A site made mostly of loops poses an awkward chemical problem. This one, on a nitroreductase-like protein from Acholeplasmataceae, mixes charged side chains, exposed backbone and some nonpolar surface, and a binder has to compensate for the water it strips from every polar group it covers.

Target sequence: MEAIMKDLIINRRSIRKYTNYKISKEELTKIIDESLKAPSSNNLQPLKLLVIDSDEAKRTLKTIMPMNQLQLETSSQLVLIFGDTLKYERAEELFKLAHEAGKMPLELIERHLTKFRTQQIDPTDAKHIASLHLDAGLFAMNFMTLARYYGYDTCAIGGFNKDLANEAFKIDSRYVPILLISIGKKDDEGYDSYRLPASIVADFI

The starting design, a 78-residue minibinder: MTEEERLEMIQEVVAEHQEKYHKEYGGGDAQDDLASDAALEIMDLLKEKGDDATNEDIAAILYKYLGSSMVEEYYKYL

The predicted pose of the binder on its target:
């Protein structure tokens, strides 16, 4: 059991070719729901996901993704991850839903909303955008790990035209495109990659 | 050769180069990112210049991201 769980993490490889097996919408939705348990800054959950599940959507993606064509063509789906630059404006709806679910008292909602309005965070601020990328990365790693738990493999793809993605998929410009992930049953073993050891990248203090 | 056919040829030769890289060195997510960066810049060049985009312009972009071996493969493919 410990060896199986560890394998999901340490032996994950980018898989660039998949079989023709089609993951059901129900199963992919379950994987996404579980992956959304990833933490985010202030629990604001600033993600928008576009599941590219049709031949038409894949043709659209091809117009903005010049490489990684094998992942595009053979995957069961691809998941395009956007960050919501207006995440604190969506906070009101999030907190309302949390209150209705019995998870947040009304007094705390008003306190949090007042704080966010006072901060007046510029949606284009570099630190704000970096925070969205961090949140997307935590989700993405969770998603790729859970995909393996369900018997699937993935490839994270950064190489698409981010300036054209919103128009191509008719997504509001408030959402910034961050990362694309292909998913399917592997038809390739992938390749191992060198990783720096902790002795190089970590200091104990 | 149409703009689309030219891009498709470039995509094909770059993909072959990347497959060789993976077989020799493994992994290579960073190398695949460089290939995507090159191809995206070439798409912009073709959109801007159309028929005026030269093989030398394209080779310069390929060299910038992928180095001399990629450029050699590009010219052999022509």
């Amino acid at each position: 059991m410990e060896a199986i769980m560890k394998d999901l993490i340490i032996n994950r490889r980018s898989i660039r070719k998949y079989t023709n097996y089609k993951i059901s919408k129900e199963e992919l939705t379950k994987i996404i729901d579980e992956s959304l348990k990833a933490p985010s800054s202030n629990n604001l959950q600033p993600l928008k996901l576009l599941v590219i599940d049709s031949d038409e959507a894949k043709r659209t993606l091809k117009t903005i993704m010049p490489m990684n064509q094998l992942q595009l063509e053979t995957s069961s789906q691809l998941v395009l991850i956007f960050g919501d630059t207006l995440k604190y404006e969506r906070a009101e709806e999030l907190f309302k839903l949390a209150h209705e679910a019995g998870k947040m008292p009304l007094e705390l909602i008003e306190r949090h909303l007042t704080k966010f309005r006072t901060q007046q965070i510029d949606p284009t601020d570099a630190k704000h955008i970096a925070s969205l990328h961090l949140d997307a990365g935590l989700f993405a790693m969770n998603f790729m790990t859970l995909a393996r738990y369900y018997g699937y493999d993935t490839c994270a793809i950064g190489g698409f035209n981010k300036d054209l993605a919103n128009e191509a998929f008719k997504i509001d410009s408030r959402y910034v495109p961050i990362l694309l992930i292909s998913i399917g049953k592997k038809d390739d073993e992938g390749y191992d990659s060198y990783r720096l050891p902790a002795s190089i990248v970590a200091d104990f203090i | 050769m149409t703009e689309e056919e030219r891009l498709e040829m470039i995509q094909e030769v770059v993909a072959e180069h990347q497959e060789k890289y993976h077989k020799e060195y493994g992994g290579g997510d960073a190398q695949d990112d460089l290939a995507s960066d090159a191809a995206l810049e070439i798409m912009d060049l073709l959109k801007e210049k159309g028929d005026d985009a030269t093989n030398e312009d394209i080779a310069a972009i390929l060299y910038k991201y992928l180095g001399s071996s990629m450029v050699e493969e590009y010219y052999k493919y022509l």

All structures and effects on binding here are computed estimates, presumably reasonable but not measured. Each round edited the best design so far, and residues belong to the binder unless identified as the target's.

## Round 1: Positions 3, 11 and 31

The predicted affinity conferred by E3->Q + Q11->K + Q31->V roughly equalled that of the starting design, which had no reliable placement on the target. In the variant, K11 in helix 1 rested against target P66 and M67, while Q3 in the same helix and V31 in the loop found no lasting partner. The edits were dropped.

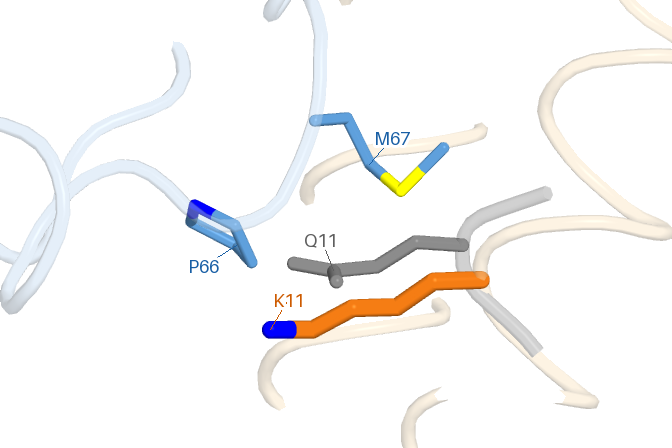
Q11->K beside target P66 and M67, with the old side chain in gray, the new one in orange and target residues in blue. Each close-up shows one of several predicted models, with close polar atoms joined by dashes; the discussion ignores those that don't recur across predictions.

## Round 2: Positions 28, 39 and 44

With G28->N + A39->E + D44->Y, the binder was predicted to underperform the starting design. One edit replaced a loop glycine and two altered the charge of helix 2. Neither design could be placed with confidence, so contacts cannot explain the decline.

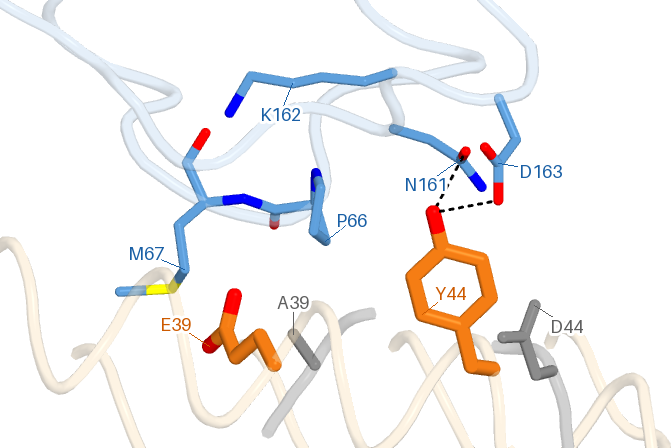
A39->E + D44->Y with target P66, M67 and N161 to D163.

## Round 3: Positions 25, 31 and 34

Predicted affinity after Y25->N + Q31->V + L34->N improved greatly, making this the best design so far. The binder now had a defined pose, with V31 in the loop against target A156, a natural pairing of small nonpolar side chains. N25 in the loop and N34 in helix 2 made no stable target contact.

Valine cannot take the credit alone: the edits came together, and it had appeared in round 1 without a gain.

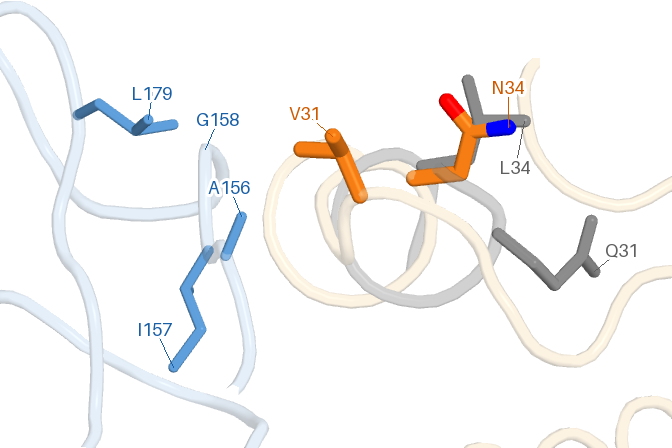
Q31->V + L34->N near target A156 to G158 and L179, with the old binder overlaid on the new pose.

## Round 4: Aspartate to asparagine

Once D29->N was made, the modelled interaction was undermined. In the loop, D29 had formed salt bridges with target R12 and R195 and hydrogen bonds with target S14. Asparagine, similar in shape but neutral, still hydrogen-bonded to both arginines, but the salt bridges and the serine contacts were gone. The negative charge probably mattered, and D29 stayed.

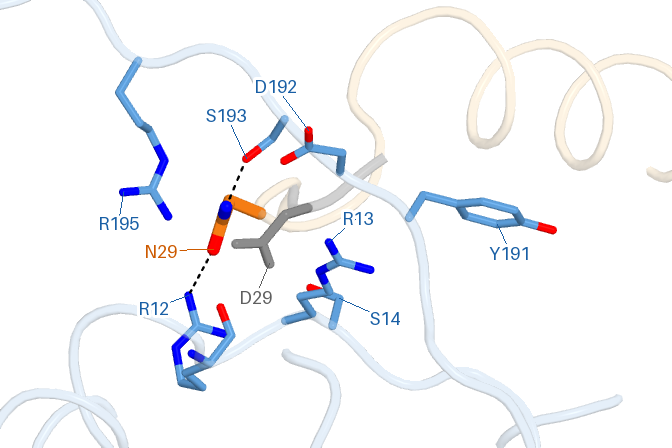
D29->N among target R12, S14, S193 and R195.

## Round 5: Aspartate to threonine

The predicted affinity conferred by D29->T trailed far behind that of the best design so far. Threonine only grazed target S14 and R16, and neighbouring G26, G28 and A30 lost backbone hydrogen bonds, although G27 gained one. Neutral and branched close to the backbone, threonine apparently could not preserve even the partial network that asparagine had.

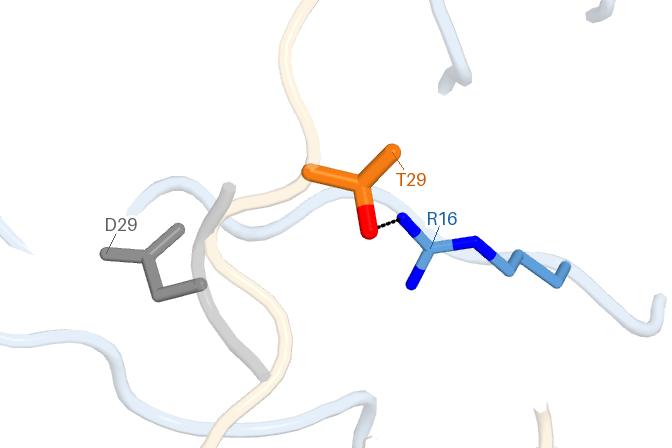
D29->T near target R16, with the old binder overlaid on the new pose.

## Round 6: Serine to aspartate

With S36->D, the binder underperformed the best design so far in the predictions. S36 in helix 2 had nestled against target P66, M67 and G159, hydrogen-bonding to target N68 and the backbone of M67 and G159. Aspartate lost the contact with target P66 and the bond to target G159. A small hydroxyl, which can donate as well as accept, may suit this spot better than a carboxylate.

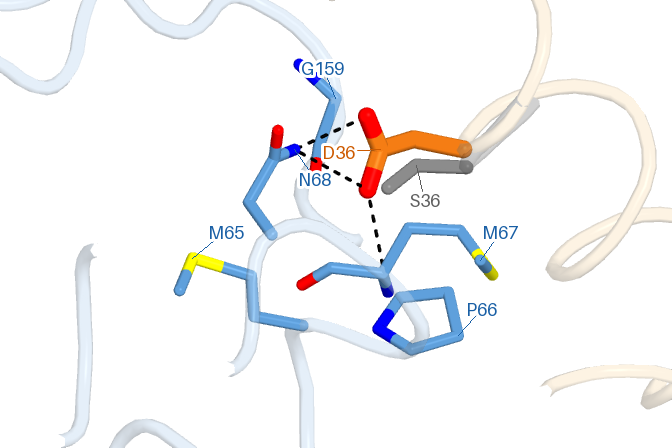
S36->D beside target M65 to N68 and G159.

## Round 7: Positions 11, 37 and 39

Computed affinity after Q11->K + D37->E + A39->L was essentially unchanged, and the edits were not kept. K11 gave up glutamine's hydrogen bond to the backbone of target P66, E37 remained peripheral, and L39 lay against target P66 and M67 as alanine had. Gains and losses may have cancelled.

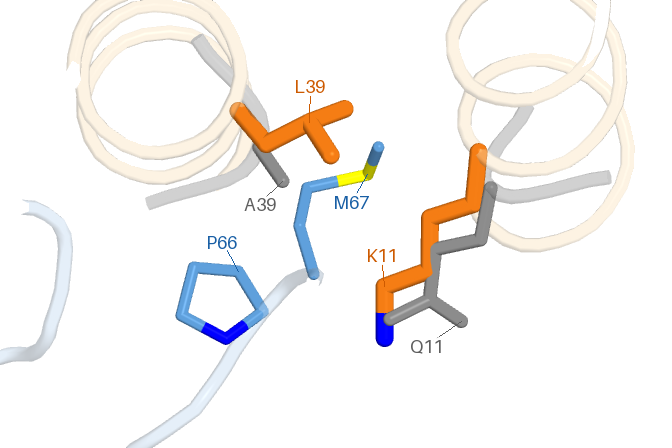
A39->L + Q11->K beside target P66 and M67.

## Round 8: Alanine to methionine

Once A39->M was made, the predicted interaction was strengthened, and the edit was carried forward. This helix 2 position still met target P66 and M67, but a longer, flexible side chain plausibly covered their nonpolar surface more fully. Elsewhere, D32 gained packing against target I157, while S36 lost its bond to the backbone of target M67.

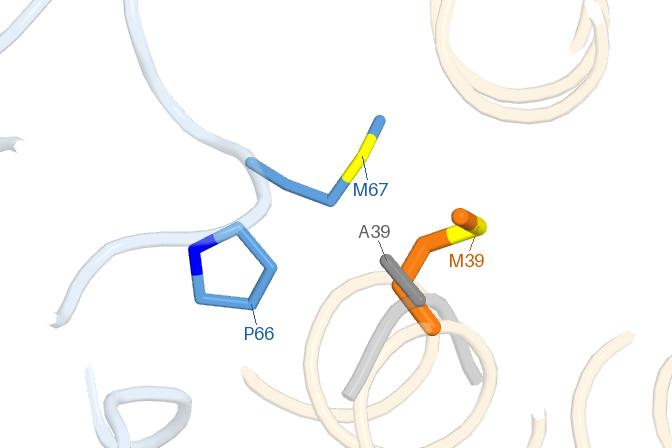
A39->M beside target P66 and M67.

## Round 9: Positions 19, 32 and 35

The expected affinity conferred by E19->L + D32->L + A35->V fell far below that of the best design so far. In the loop, D32 had made a salt bridge with target R16 and hydrogen bonds with target N68 and Q71. Leucine lost these while keeping the backbone bonds.

L19 in helix 1 also lost glutamate's bond to target Y191, whereas V35 in helix 2 still met target M67. Stripping polar groups of their partners was the likely cost, though no edit was isolated.

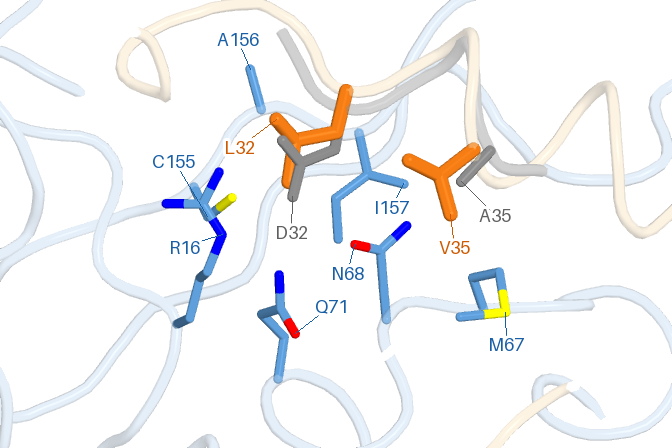
D32->L + A35->V with target R16, M67, N68, Q71 and C155.

## Round 10: Positions 15, 37 and 39

With A15->V + D37->E + M39->Q, the binder was predicted to underperform the best design so far by a wide margin. Positions 15 and 37 stayed at the fringe, Q39 still lay against target P66 and M67, and H22 lost its packing against target R16. A polar amide may be a poor cover for a nonpolar patch, but the contacts hardly explain so large a drop.

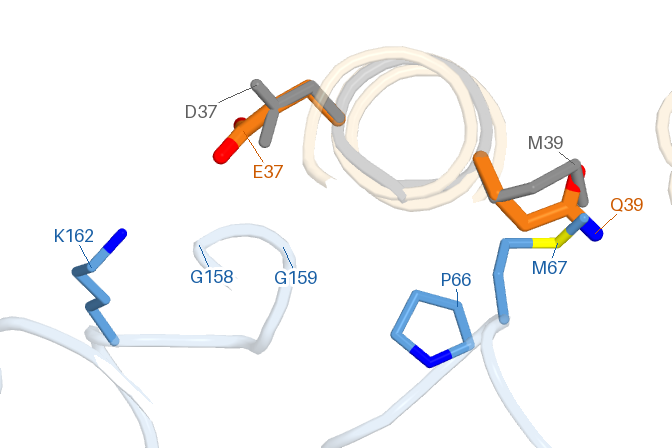
M39->Q + D37->E near target P66, M67, G158 and G159.

## Round 11: Glycine to threonine

Modelled affinity after G28->T was sharply reduced. The backbone of G28 had hydrogen-bonded to target R16, D192 and S193. Threonine kept none of those bonds, and adjacent D29 traded its salt bridge with target R12 for one with target R16. Glycine allows backbone shapes that other residues resist, and the loop probably relied on that freedom.

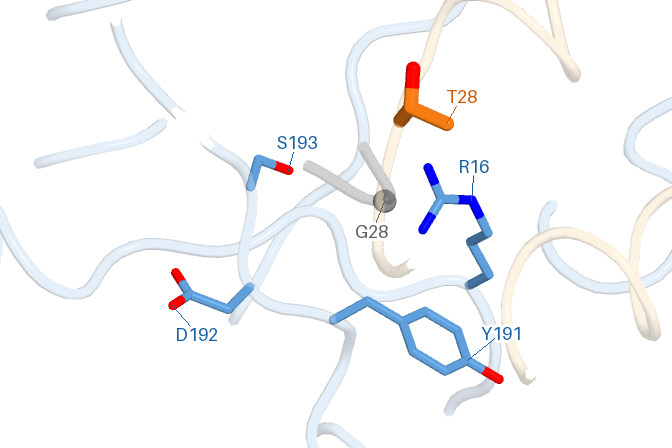
G28->T beside target R16 and Y191 to S193.

## Round 12: An edit in helix 3

Once N55->D was made, the predicted interaction was preserved much as in the best design so far. Neither residue made a persistent contact with the target, so the new charge had no evident partner there. N55 was retained.

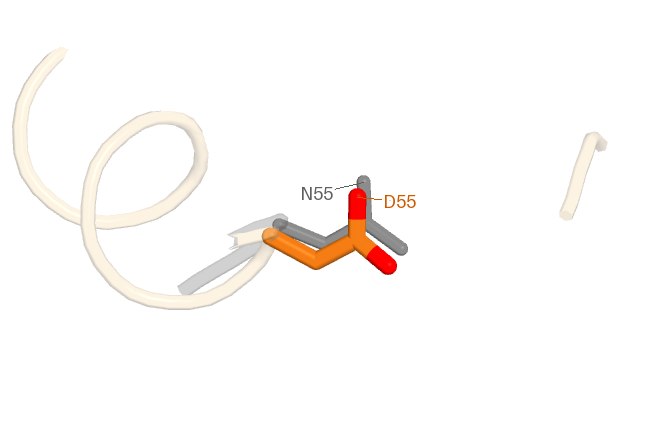
N55->D, with the old binder overlaid on the new pose and no target residue near enough to draw.

## Round 13: Back to 19, 32 and 35

The computed affinity conferred by E19->D + D32->R + A35->L trailed that of the best design so far. D19 kept the bond to target Y191, while L35 only brushed target M67. R32 lost aspartate's salt bridge and hydrogen bonds, including those of its backbone, and brought a positive charge near target K162. That reversal is the likeliest culprit among the three edits.

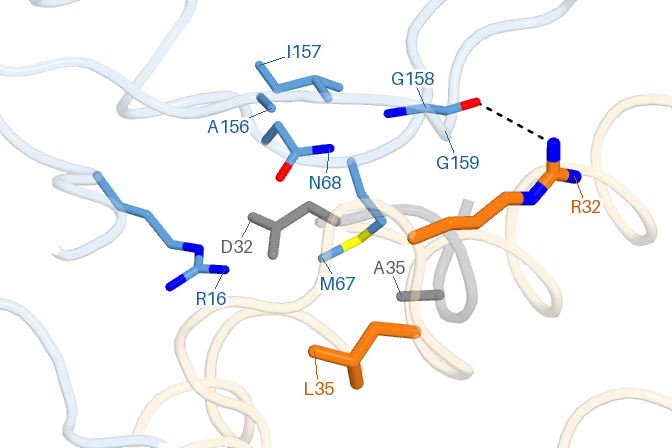
D32->R + A35->L with target R16, M67, N68 and A156 to G159.

## Round 14: Positions 19, 26 and 28

With E19->W + G26->V + G28->D, the binder was predicted to perform far worse than the best design so far. W19 lost hold of target Y191, V26 lost glycine's backbone bond to target Y194, and D28 lost those to target R16, D192 and S193. This fitted the need for glycine suggested by round 11, though all three edits could have contributed.

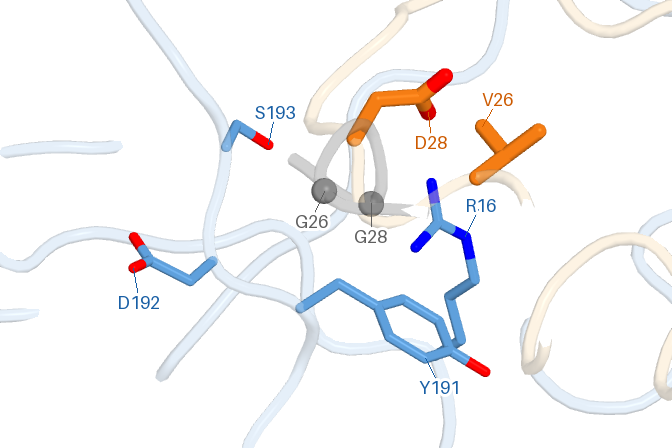
G28->D + G26->V near target R16 and Y191 to S193.

## Round 15: Positions 11, 15 and 35

Predicted affinity after Q11->K + A15->E + A35->F improved, and all three edits joined the best design so far. E15 in helix 1 settled against target M67, which alanine had only skimmed, while K11 and F35 touched the target less than their predecessors.

Elsewhere, Q18 gained a hydrogen bond to target N68 as D32 lost one, H22 gained one to target R16, and the backbone of A30 switched from target S14 to R16. The benefit may have come from this wider adjustment, and it cannot be assigned to one edit.

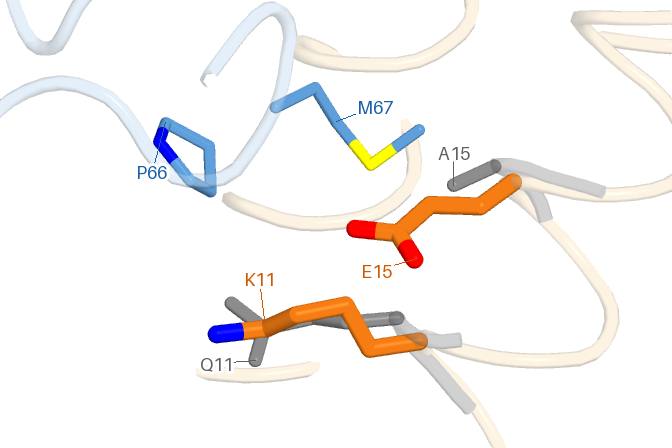
Q11->K + A15->E beside target P66 and M67.

## Round 16: Positions 28, 36 and 37

Once G28->E + S36->A + D37->S was made, the modelled interaction was severely undermined. E28 kept the backbone bond to target R16 but lost the one to target S193. A36, lacking a hydroxyl, lost the bonds to target N68 and G159, and S37 fell out of contact. Positions 28 and 36 had each been sensitive alone, so both probably contributed.

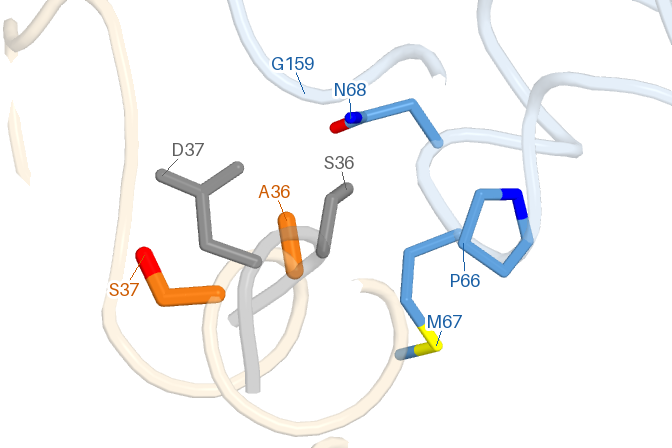
S36->A + D37->S near target P66 to N68 and G159.

## Round 17: Three aromatic side chains

The predicted affinity conferred by H22->W + F35->Y + L40->Y trailed that of the best design so far. W22 in helix 1 lay against target R16 and Y191 but lacked histidine's hydrogen bond to the arginine. In helix 2, Y35 packed against target M67, while Y40 left target P66, bonded to target N161 and reached target L164. The new contacts apparently did not make up for those lost.

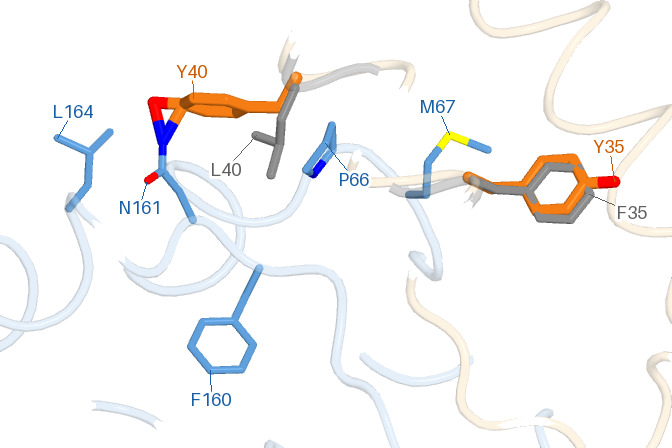
L40->Y + F35->Y with target P66, M67, F160, N161 and L164.

## Round 18: Positions 8, 37 and 39

With E8->K + D37->E + M39->I, the binder was expected to perform like the best design so far, which stayed in place. Position 8 in helix 1 had no steady partner either way, and E37 remained marginal. I39 covered target P66 and M67 as methionine had, suggesting that another sizeable nonpolar residue could serve there.

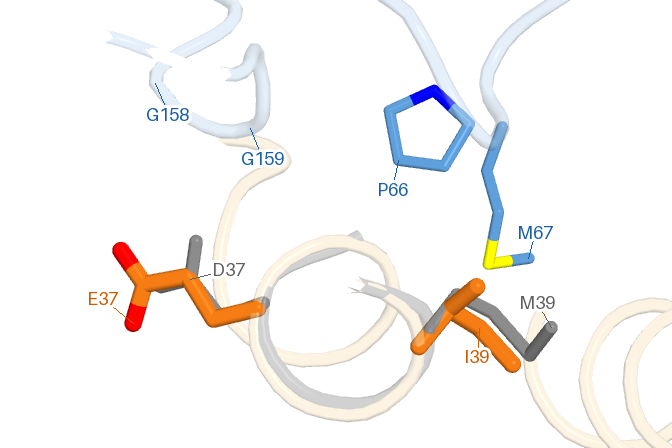
M39->I + D37->E near target P66, M67, G158 and G159.

## The final design

The overall best came from round 15 and carried Q11->K + A15->E + Y25->N + Q31->V + L34->N + A35->F + A39->M. It was predicted to bind far better than the start, with a confidently modelled interface.

Final sequence: MTEEERLEMIKEVVEEHQEKYHKENGGGDAVDDNFSDAMLEIMDLLKEKGDDATNEDIAAILYKYLGSSMVEEYYKYL

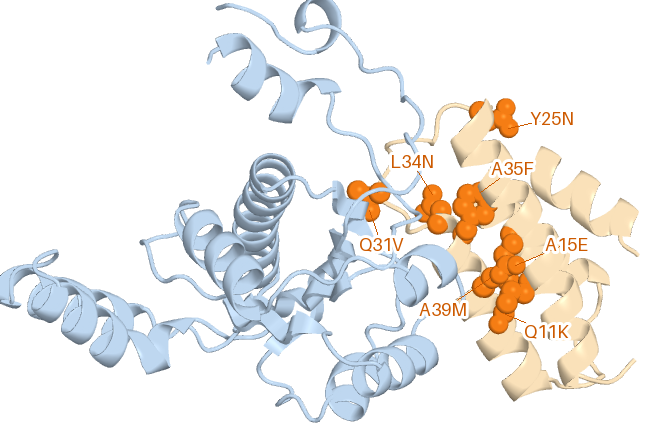
The final complex, with the target in pale blue, the binder in pale orange and side chains that differ from the start as orange spheres.

## What this target wants

The predictions favored an acidic loop, with D29 paired with target R12 and R195, and D32 with target R16. The loop's backbone also carried the interface: G26 and G28 bonded to target S193, and D32 to target A156, G158 and G159. Nonpolar V31 rested on target A156.

Around target P66 and M67, they favored a sizeable nonpolar residue at 39, with methionine the best supported, and a small hydroxyl at 36. V14, E15, Q18 and L40 completed the packing there, while H22 hydrogen-bonded to target R16, though none of these was tested alone.

The clearest things to avoid were removing the charge at 29, giving 28 a side chain and putting aspartate at 36. Combined edits also argued, less directly, against leucine or arginine at 32, glutamine at 39 and larger aromatics at 22 and 40.